# Reading a Lysozyme Binder, Mutation by Mutation

## The target and its site

The target is a lysozyme from an unclassified *Bradyrhizobium*, and the sequence here may be only one domain of it. Lysozymes cut the peptidoglycan of bacterial cell walls. Nobody has measured binding here: structures and effects alike come from a structure prediction model.

Target sequence: MPEIVNPALANAGAGPAAVPQPRSSQDAIDLIVREEDSSPEYYARHYTHFEWPLGASGPTVGIGYDCGYSTAAQIKSDWTGFVADDVVTALQRAAGLTGEAAHQWVRAHGGSVTITWNQAIAQFRAHELLKWEHIVSQHLPGSDKLNGDCFGAITSIAYNRGPSFDAPGPRYAEMRSIKAHVASGNLAAVPGDILSMRRLWPKGGDLWNRRVHEAALFTQGLRTAGIA

Starting binder, a 79-residue minibinder: MSEAEIFSERADQARAYVLDIGGGRRGSDSPEDVAMAVEMNKAIMAEDRAEFLRLIDKYEADPKYRDFAAWLRKNFLSA

Structure prediction before any mutation:
């Protein structure tokens, strides 16, 4: 699976002060990117413009970046330095649009931006992933002890479901279990928690399979740590 | 920190939960869940705390969303 290791991207933020690096392992980064965009070839055919991924989604670009759930100011903060300024301005026009309004807007205006694979990956690695890792670390006690595969698997779940580790109700039962197990150090229970989330989606569908992949990645992390 | 600053600071989290509930393949296929998510996100994106609170009151009265709405009130409207 040819991936994104681009020397220019590795050097994009290199300067006197080191660019912060992801805690998530490369396998975790590859998992998130694959789950959001499939492949660089698929991205080039389908995701270089705005897309609308159904439901309550807004206009989406890059590595699963949903503009409908960002303010114009947030979009500017998230994309400045990764794409040209006129592309940032075009992205800001998508702010706050969700659902059917976003669907119609994307049909009319989806071609108003073009974001290359390299730009999408650079924004993800240097900004968006770090933002979500920070959110996870703030909401998940004990997560500082997770290795890159384990932490990255949880970050992938949060990237998809939000940092809902305290959210009430049966829909979030497994998120609460993950929090409890990470906090107590019972890490061996976490792959089962992740697999249990499959009950929420159609068997064999994209999100059902994503949970399987995330559980496998967490298990890989446990093996590396000598736990499993 | 003012109530408005707390709301803005936590907005990304609120948006993520709302998207998870209301997104098709990401969440529920229910048109009711999608409609709730679109409405709540609009208030969050507008930084319209009064409308967000109105919607929380609305959804707290609905048994399907009561626990979620109460949780949002606790986590995004309180210090």
């Amino acid at each position: 699976m040819p991936e994104i290791v681009n020397p220019a991207l590795a050097n994009a933020g290199a300067g006197p002060a080191a660019v912060p690096q992801p805690r998530s392992s490369q396998d975790a980064i590859d998992l998130i990117v694959r789950e959001e965009d499939s492949s660089p070839e698929y991205y080039a055919r389908h995701y270089t413009h705005f897309e609308w991924p159904l439901g309550a989604s807004g206009p989406t670009v890059g590595i699963g970046y949903d503009c409908g759930y960002s303010t114009a100011a947030q979009i500017k903060s998230d994309w400045t330095g990764f794409v040209a300024d006129d592309v940032v301005t075009a992205l800001q026009r998508a702010a706050g649009l969700t659902g059917e309004a976003a669907h119609q807007w994307v049909r009319a205006h989806g071609g108003s931006v073009t974001i290359t694979w390299n730009q999408a990956i650079a924004q993800f690695r240097a900004h968006e992933l770090l933002k979500w890792e920070h959110i996870v670390s703030q909401h998940l006690p004990g997560s500082d002890k997770l290795n890159g595969d384990c932490f990255g698997a949880i970050t992938s779940i949060a990237y998809n479901r939000g940092p809902s580790f305290d959210a009430p109700g049966p829909r979030y039962a497994e998120m609460r279990s993950i929090k409890a197990h990470v906090a107590s150090g019972n890490l061996a229970a976490v792959p089962g928690d992740i697999l249990s989330m499959r009950r929420l989606w159609p068997k064999g569908g994209d999100l059902w399979n994503r949970r399987v992949h995330e559980a496998a990645l967490f298990t890989q992390g446990l093996r590396t740590a000598g736990i499993a | 920190m003012s109530e408005a600053e707390i709301f803005s600071e936590r907005a990304d989290q609120a948006r993520a939960y709302v998207l998870d509930i209301g997104g098709g393949r990401r969440g529920s296929d229910s048109p009711e869940d999608v409609a709730m998510a679109v409405e709540m996100n609009k208030a969050i994106m507008a930084e319209d705390r009064a409308e967000f609170l109105r919607l929380i009151d609305k959804y707290e009265a609905d048994p399907k969303y009561r626990d979620f709405a109460a949780w949002l009130r606790k986590n995004f409207l309180s210090a």

The site combines helix residues of the target (Glu36, Asp37, Gln74, Asn160, Arg161) with several loops: Glu51 to Thr60, Gly64 to Thr71, Gly96 to Gly99, and Gly162 to Tyr172. The binder meets it with helices 1, 2 and 4 and the loop after helix 1. Each mutant below is compared with the baseline, the best design so far, which at first is the starting binder.

## Helices 1 and 2 against the target's loops

The first mutant carries Tyr17Lys and Phe68Val. On helix 1, the binder's Tyr17 hydrogen-bonds to the backbone of target Pro163 and rests against Pro163 and Ser164; on helix 4, Phe68 only grazes Pro168. Tyr17Lys with Phe68Val on the binder: predicted binding is down, so the baseline stays. The model places neither new side chain reliably. Perhaps a charged lysine suits Pro163 less well than an aromatic ring.

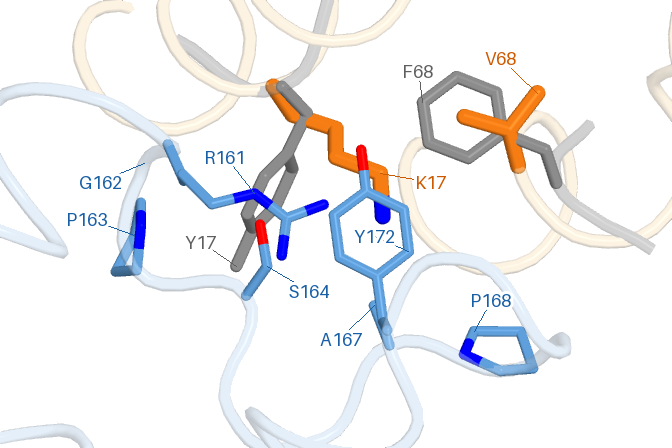
Binder mutations Tyr17Lys and Phe68Val near target Pro163, Ser164 and Pro168, with the old side chains gray, the new ones orange and target residues blue. Only one of the repeated predictions is pictured each time, with dashes for its possible hydrogen bonds; the description keeps to bonds found in a majority of the models.

The next mutant combines Arg15Trp, Ile21Val, Val38Thr and Phe68Tyr. Arg15 hydrogen-bonds to the backbone of target Tyr69 and to Gln74, and lies along Tyr69. Ile21 brushes Arg171 and Tyr172, Val38 sits on Ala56 and Thr98, and Phe68 skims Pro168. This variant is predicted to bind the target far worse, and the baseline is unchanged. No new contact can be read with confidence. Tryptophan offers fewer hydrogen-bonding groups than arginine, a possible factor among four mutations.

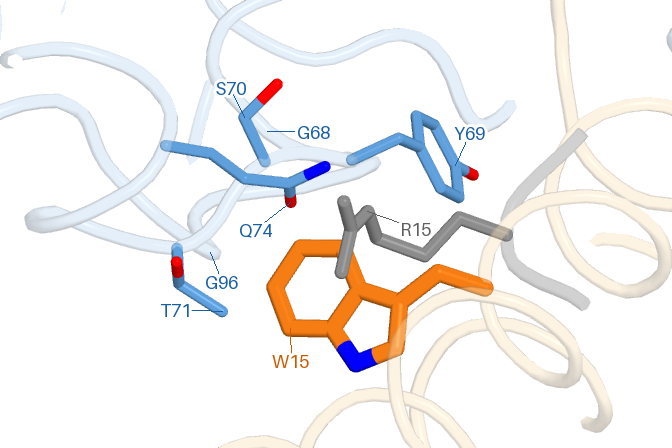
Binder mutation Arg15Trp near target Tyr69 and Gln74.

Val34Ile and Pro63Glu come next. Val34, on helix 2, nestles against target Gly55 and Ala56, while Pro63, in a loop, has no lasting contact. The predicted binding of this mutant is on par with that of the baseline, which is kept. Ile34 touches the same two residues and Glu63 still touches nothing steadily, though Asp67 loses its contact with Pro168. Isoleucine is only slightly larger than valine, which may be why so little changes.

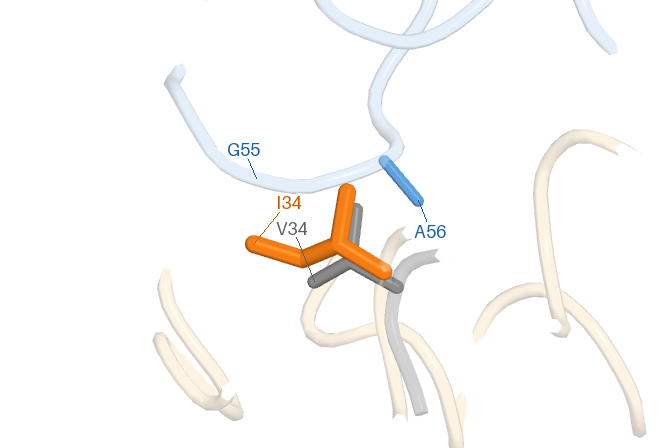
Binder mutation Val34Ile beside target Gly55 and Ala56.

Tyr17Arg and Val18Gln return to helix 1, where Tyr17 holds Pro163 and Ser164 as before and Val18 just reaches target Tyr69. Tyr17Arg with Val18Gln on the binder: predicted binding is far down, and the baseline stands. The new side chains have no dependable placement. A charged group beside Pro163 may again be a poor match.

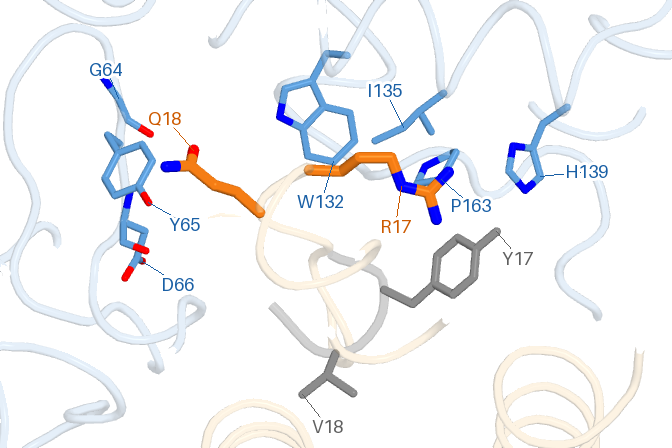
Binder mutations Tyr17Arg and Val18Gln, laid onto the earlier design's pose, near target Pro163 and His139.

The following mutant has Val18Gln, Leu19Asn, Asp29Asn and Val38Glu. Val18 and Leu19 both meet target Tyr69, Leu19 more firmly; Asp29 has no steady partner; Val38 covers Ala56 and Thr98. The variant is predicted to bind the target worse, so the baseline remains. Its contacts cannot be read. One likely contributor is Glu38, which puts a negative charge where a nonpolar side chain lay against Ala56.

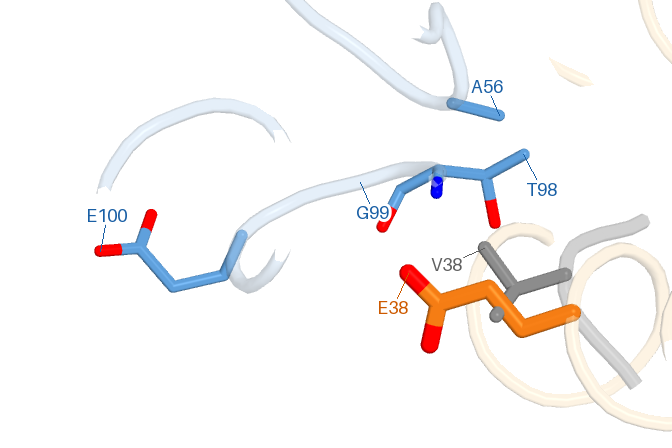
Binder mutation Val38Glu near target Ala56 and Thr98.

## The end of helix 1 and the loop after it

Here the mutations are Asp20Glu and Gly24Tyr. Asp20 forms salt bridges with target Arg161 and Arg171, hydrogen-bonds to Tyr172, and uses its own backbone to hydrogen-bond to Arg171. Gly24 scarcely meets Leu54. The predicted binding of this mutant is weaker than the baseline's, and the baseline is kept. The new side chains are not placed with confidence. Glutamate keeps the charge but is longer, so it may not fit the same pairings; the bulk of Tyr24 could matter too.

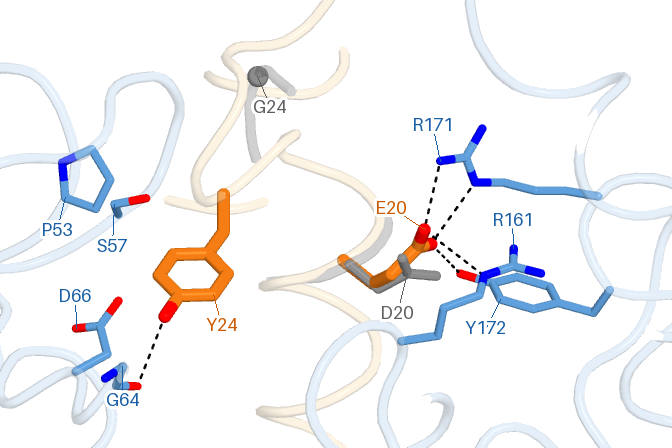
Binder mutations Asp20Glu and Gly24Tyr near target Arg161, Arg171 and Tyr172.

Asp12Tyr and Arg25Met follow. Asp12 hydrogen-bonds to target Gln74, and Arg25, in the loop, lightly touches Leu54. Asp12Tyr with Arg25Met on the binder: binding is predicted to be down, leaving the baseline in place. Neither replacement has a trustworthy position. Tyrosine is much bulkier than aspartate, which may disturb the approach to Gln74.

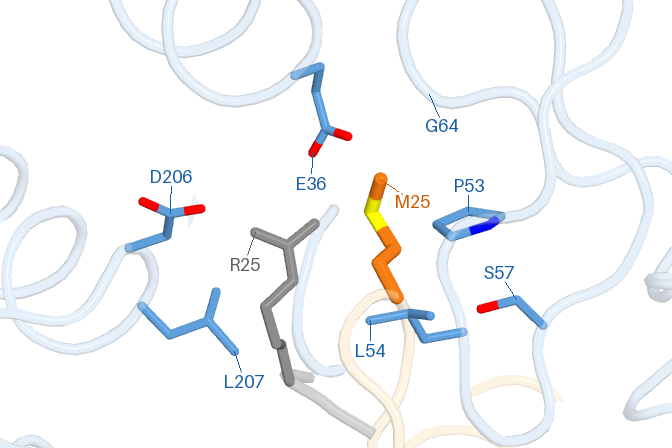
Binder mutation Arg25Met, laid onto the earlier design's pose, near target Leu54 and Glu36.

The next mutant joins Tyr17His to Val34Leu. Tyr17 still engages Pro163 and Ser164, and Val34 still fits against Gly55 and Ala56. This variant is predicted to bind the target worse; the baseline does not move. The model leaves both new side chains uncertain. Histidine is more polar than tyrosine, which may suit Pro163 less, but Val34Leu could share the blame.

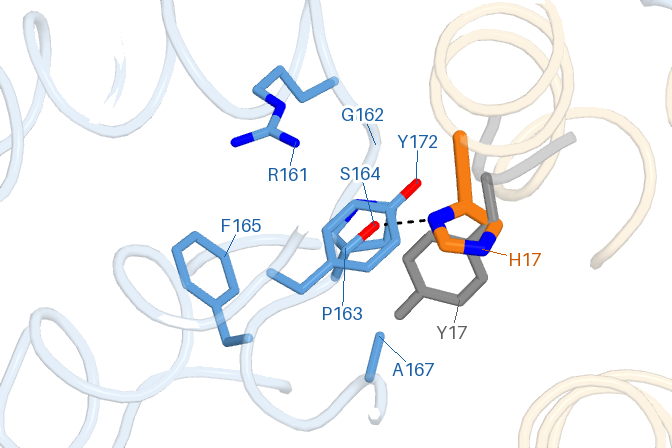
Binder mutation Tyr17His near target Pro163 and Ser164.

Now come Asp20Asn, Arg26Ile, Ala37Ile and Glu47Gln. Asp20 makes the salt bridges and hydrogen bonds described above; Arg26 leans on target Leu207; Ala37 lightly meets Ala56 and Tyr69; Glu47 has no steady contact. The predicted binding of this mutant is weaker than the baseline's, so nothing carries forward. No contacts are clear enough to compare. Asparagine has no charge to pair with the two arginines, a probable part of the loss.

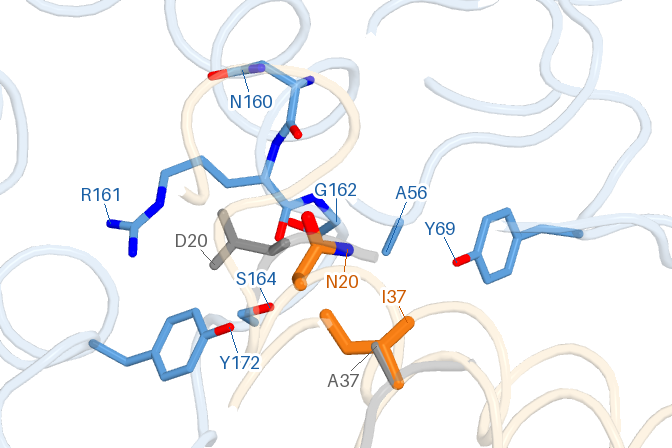
Binder mutations Asp20Asn and Ala37Ile near target Arg161, Tyr172 and Ala56.

Gly22Val and Val38Lys are tried together. Gly22 passes close to target Ala56, and Val38 covers Ala56 and Thr98. Gly22Val with Val38Lys on the binder: predicted binding is far down, and the baseline holds. Neither residue is modelled with confidence. A charged lysine replacing a nonpolar valine beside Ala56 is one plausible cause.

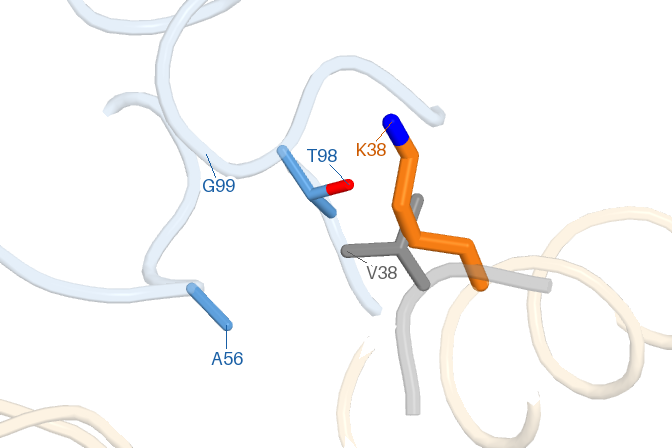
Binder mutation Val38Lys near target Ala56 and Thr98.

## Helices 1 and 4 around Pro163 to Pro168

This mutant has Gln13Leu and Trp71Tyr. Gln13 hydrogen-bonds to target His139 and rests on His139 and Pro163. Trp71, on helix 4, hydrogen-bonds to the backbone of Asp166 and covers Asp166, Ala167 and Pro168. The variant is predicted to bind the target better and becomes the new baseline. Leu13 keeps both neighbors without the hydrogen bond; Tyr71 keeps all three, now hydrogen-bonding to Asp166's side chain. Nonpolar leucine may suit Pro163, but the two effects cannot be separated.

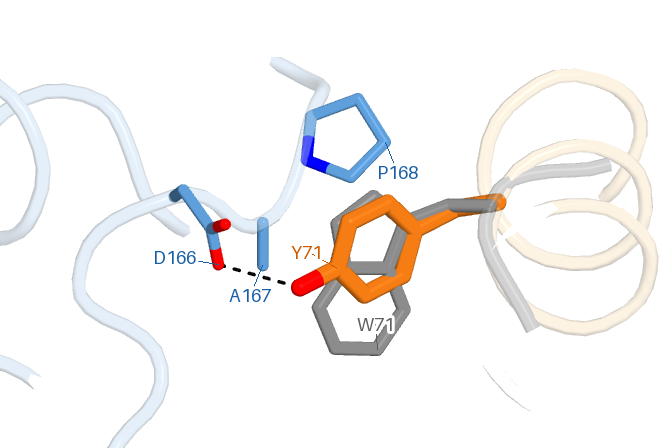
Binder mutation Trp71Tyr on target Asp166, Ala167 and Pro168.

On that design come Tyr17Ile and Leu19Ser. Tyr17 now rests on Pro163 and Ser164 without its hydrogen bond, and Leu19 lies against Tyr69. The predicted binding of this mutant is stronger than the baseline's, so both mutations carry forward. Ile17 touches Ser164 and Ser19 still meets Tyr69, yet Arg25 loses a salt bridge with Glu36, Asp67 its contact with Pro168, and Tyr71 its hydrogen bond. The contacts do not explain the gain.

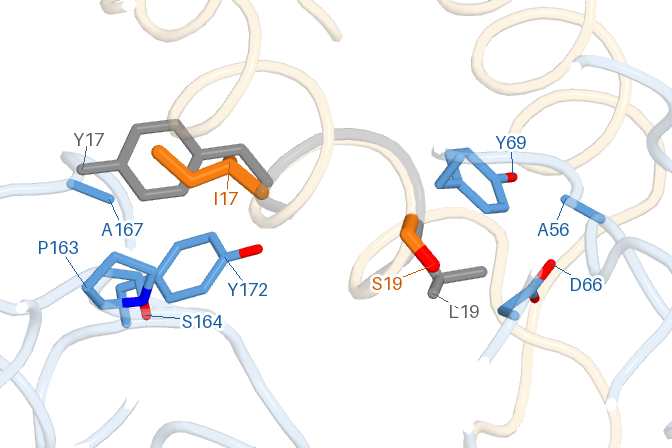
Binder mutations Tyr17Ile and Leu19Ser near target Ser164 and Tyr69.

## Helix 2 and the loop arginine

The next mutant brings Arg15Lys, Asp29Gln, Val34Ile and Met45Gln. Arg15 holds Tyr69 and Gln74, Asp29 is free of steady contacts, Val34 sits on Gly55 and Ala56, and Met45 covers target Tyr69, Ser70, Thr71 and Gly96. These four mutations on the binder: predicted binding is up, and all become part of the baseline. Lys15 and Ile34 preserve the old contacts, and Gln29 still has none. Gln45 hydrogen-bonds to the backbone of Gly68 and Ser70 while touching Thr71 and Gly96. Arg25 exchanges a salt bridge with Glu51 for one with Glu36, Asp67 regains Pro168, and Val38 loses Ala56. Gln45's polar side chain may suit the exposed loop backbone, though no mutation is isolated.

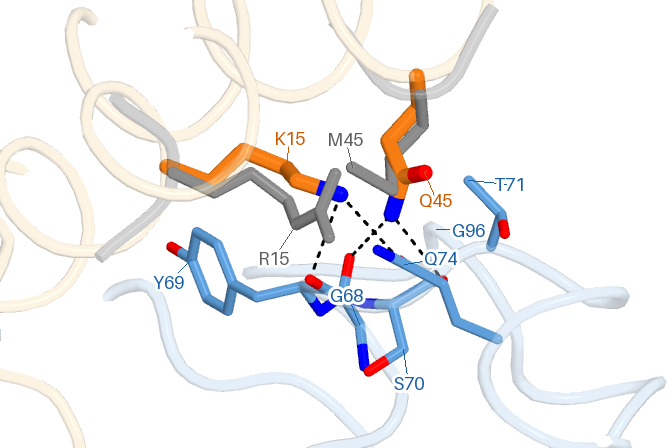
Binder mutations Met45Gln and Arg15Lys near target Gly68, Tyr69, Ser70 and Gln74.

Leu13Arg, Arg25Ala, Ile34Phe and Val38Ile are combined next. Leu13 rests on Pro163, Ile34 on Gly55 and Ala56, and Val38 on Thr98. Arg25 now has a salt bridge with target Glu36, hydrogen bonds to the Glu36 backbone, and backbone hydrogen bonds to Pro53 and Ser57. The variant is predicted to bind the target far worse, and the baseline stays. No replacement is placed dependably. Alanine cannot form the salt bridge with Glu36, a likely contributor.

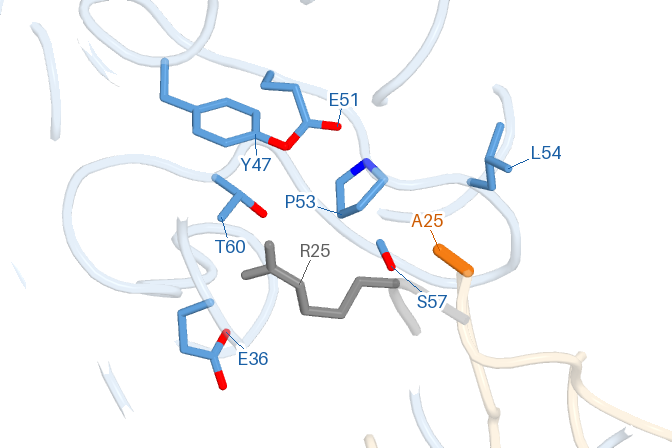
Binder mutation Arg25Ala near target Glu36, Pro53 and Ser57.

Another mutant has Ile17Val, Ile21Thr, Gln45Lys and Tyr71Asn. Ile17 lies on Ser164 and Tyr172, Ile21 brushes Arg171 and Tyr172, Gln45 bonds to the loop backbone, and Tyr71 covers Asp166 through Pro168. Its predicted binding is far weaker than the baseline's, which is retained. The new contacts are unresolved. Asparagine lacks tyrosine's aromatic ring, so cover over Pro168 may suffer.

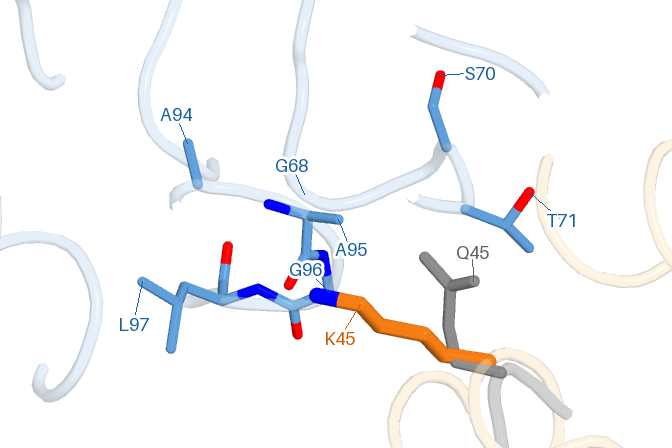
Binder mutation Gln45Lys, laid onto the earlier design's pose, near target Gly68, Ser70 and Gly96.

Glu9Gln and Tyr71Glu make up the next mutant. Glu9 has no steady contact, and Tyr71 covers Asp166, Ala167 and Pro168. Glu9Gln with Tyr71Glu on the binder: predicted binding is far down, and the baseline is unchanged. Neither side chain is reliably positioned. Glu71 would bring a negative charge close to that of Asp166, a likely source of repulsion.

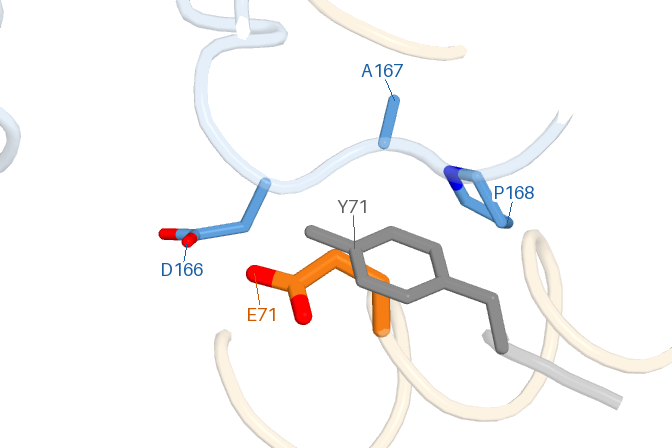
Binder mutation Tyr71Glu near target Asp166, Ala167 and Pro168.

## The final design and what this target wants

The best design is therefore the one that gained Arg15Lys, Asp29Gln, Val34Ile and Met45Gln on top of Gln13Leu, Trp71Tyr, Tyr17Ile and Leu19Ser. It is predicted to bind far better than the starting binder.

Final binder: MSEAEIFSERADLAKAIVSDIGGGRRGSQSPEDIAMAVEMNKAIQAEDRAEFLRLIDKYEADPKYRDFAAYLRKNFLSA

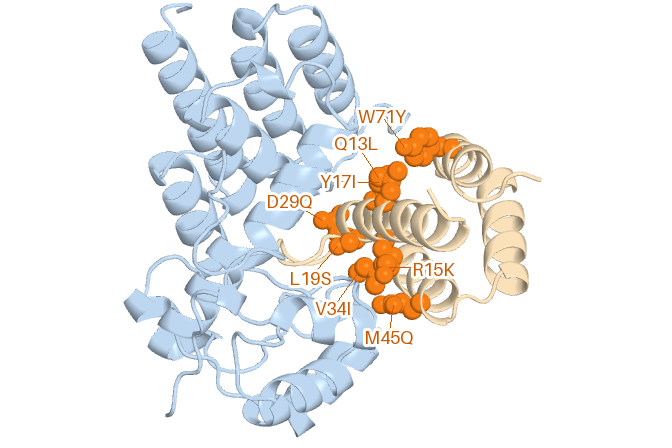
The whole final complex, with the target pale blue, the binder pale orange, and the side chains that differ from the start shown as orange spheres.

The predictions favor an acidic anchor on helix 1: Asp20, facing target Arg161 and Arg171. Both Asn20 and Glu20 appear in weaker mutants, so length may matter as well as charge. In the loop, they favor Arg25 facing Glu36; mutants with methionine or alanine there do worse. At position 15, arginine and lysine both serve Tyr69 and Gln74, while tryptophan appears in a much weaker mutant.

Near Pro163 and Ser164, leucine at 13 and isoleucine at 17 belong to the best design, and charged side chains there appear only in weaker mutants. On helix 2, small nonpolar side chains suit Gly55, Ala56 and Thr98: valine or isoleucine at 34, and valine at 38. Gln45 suits the Gly68 to Ser70 backbone. On helix 4, an aromatic residue at 71 covers Asp166 to Pro168.

The predictions advise against a negative charge near Asp166, and against charge at position 38. Most of these mutations were tried in company, so each lesson is a lead to test singly, not a settled rule.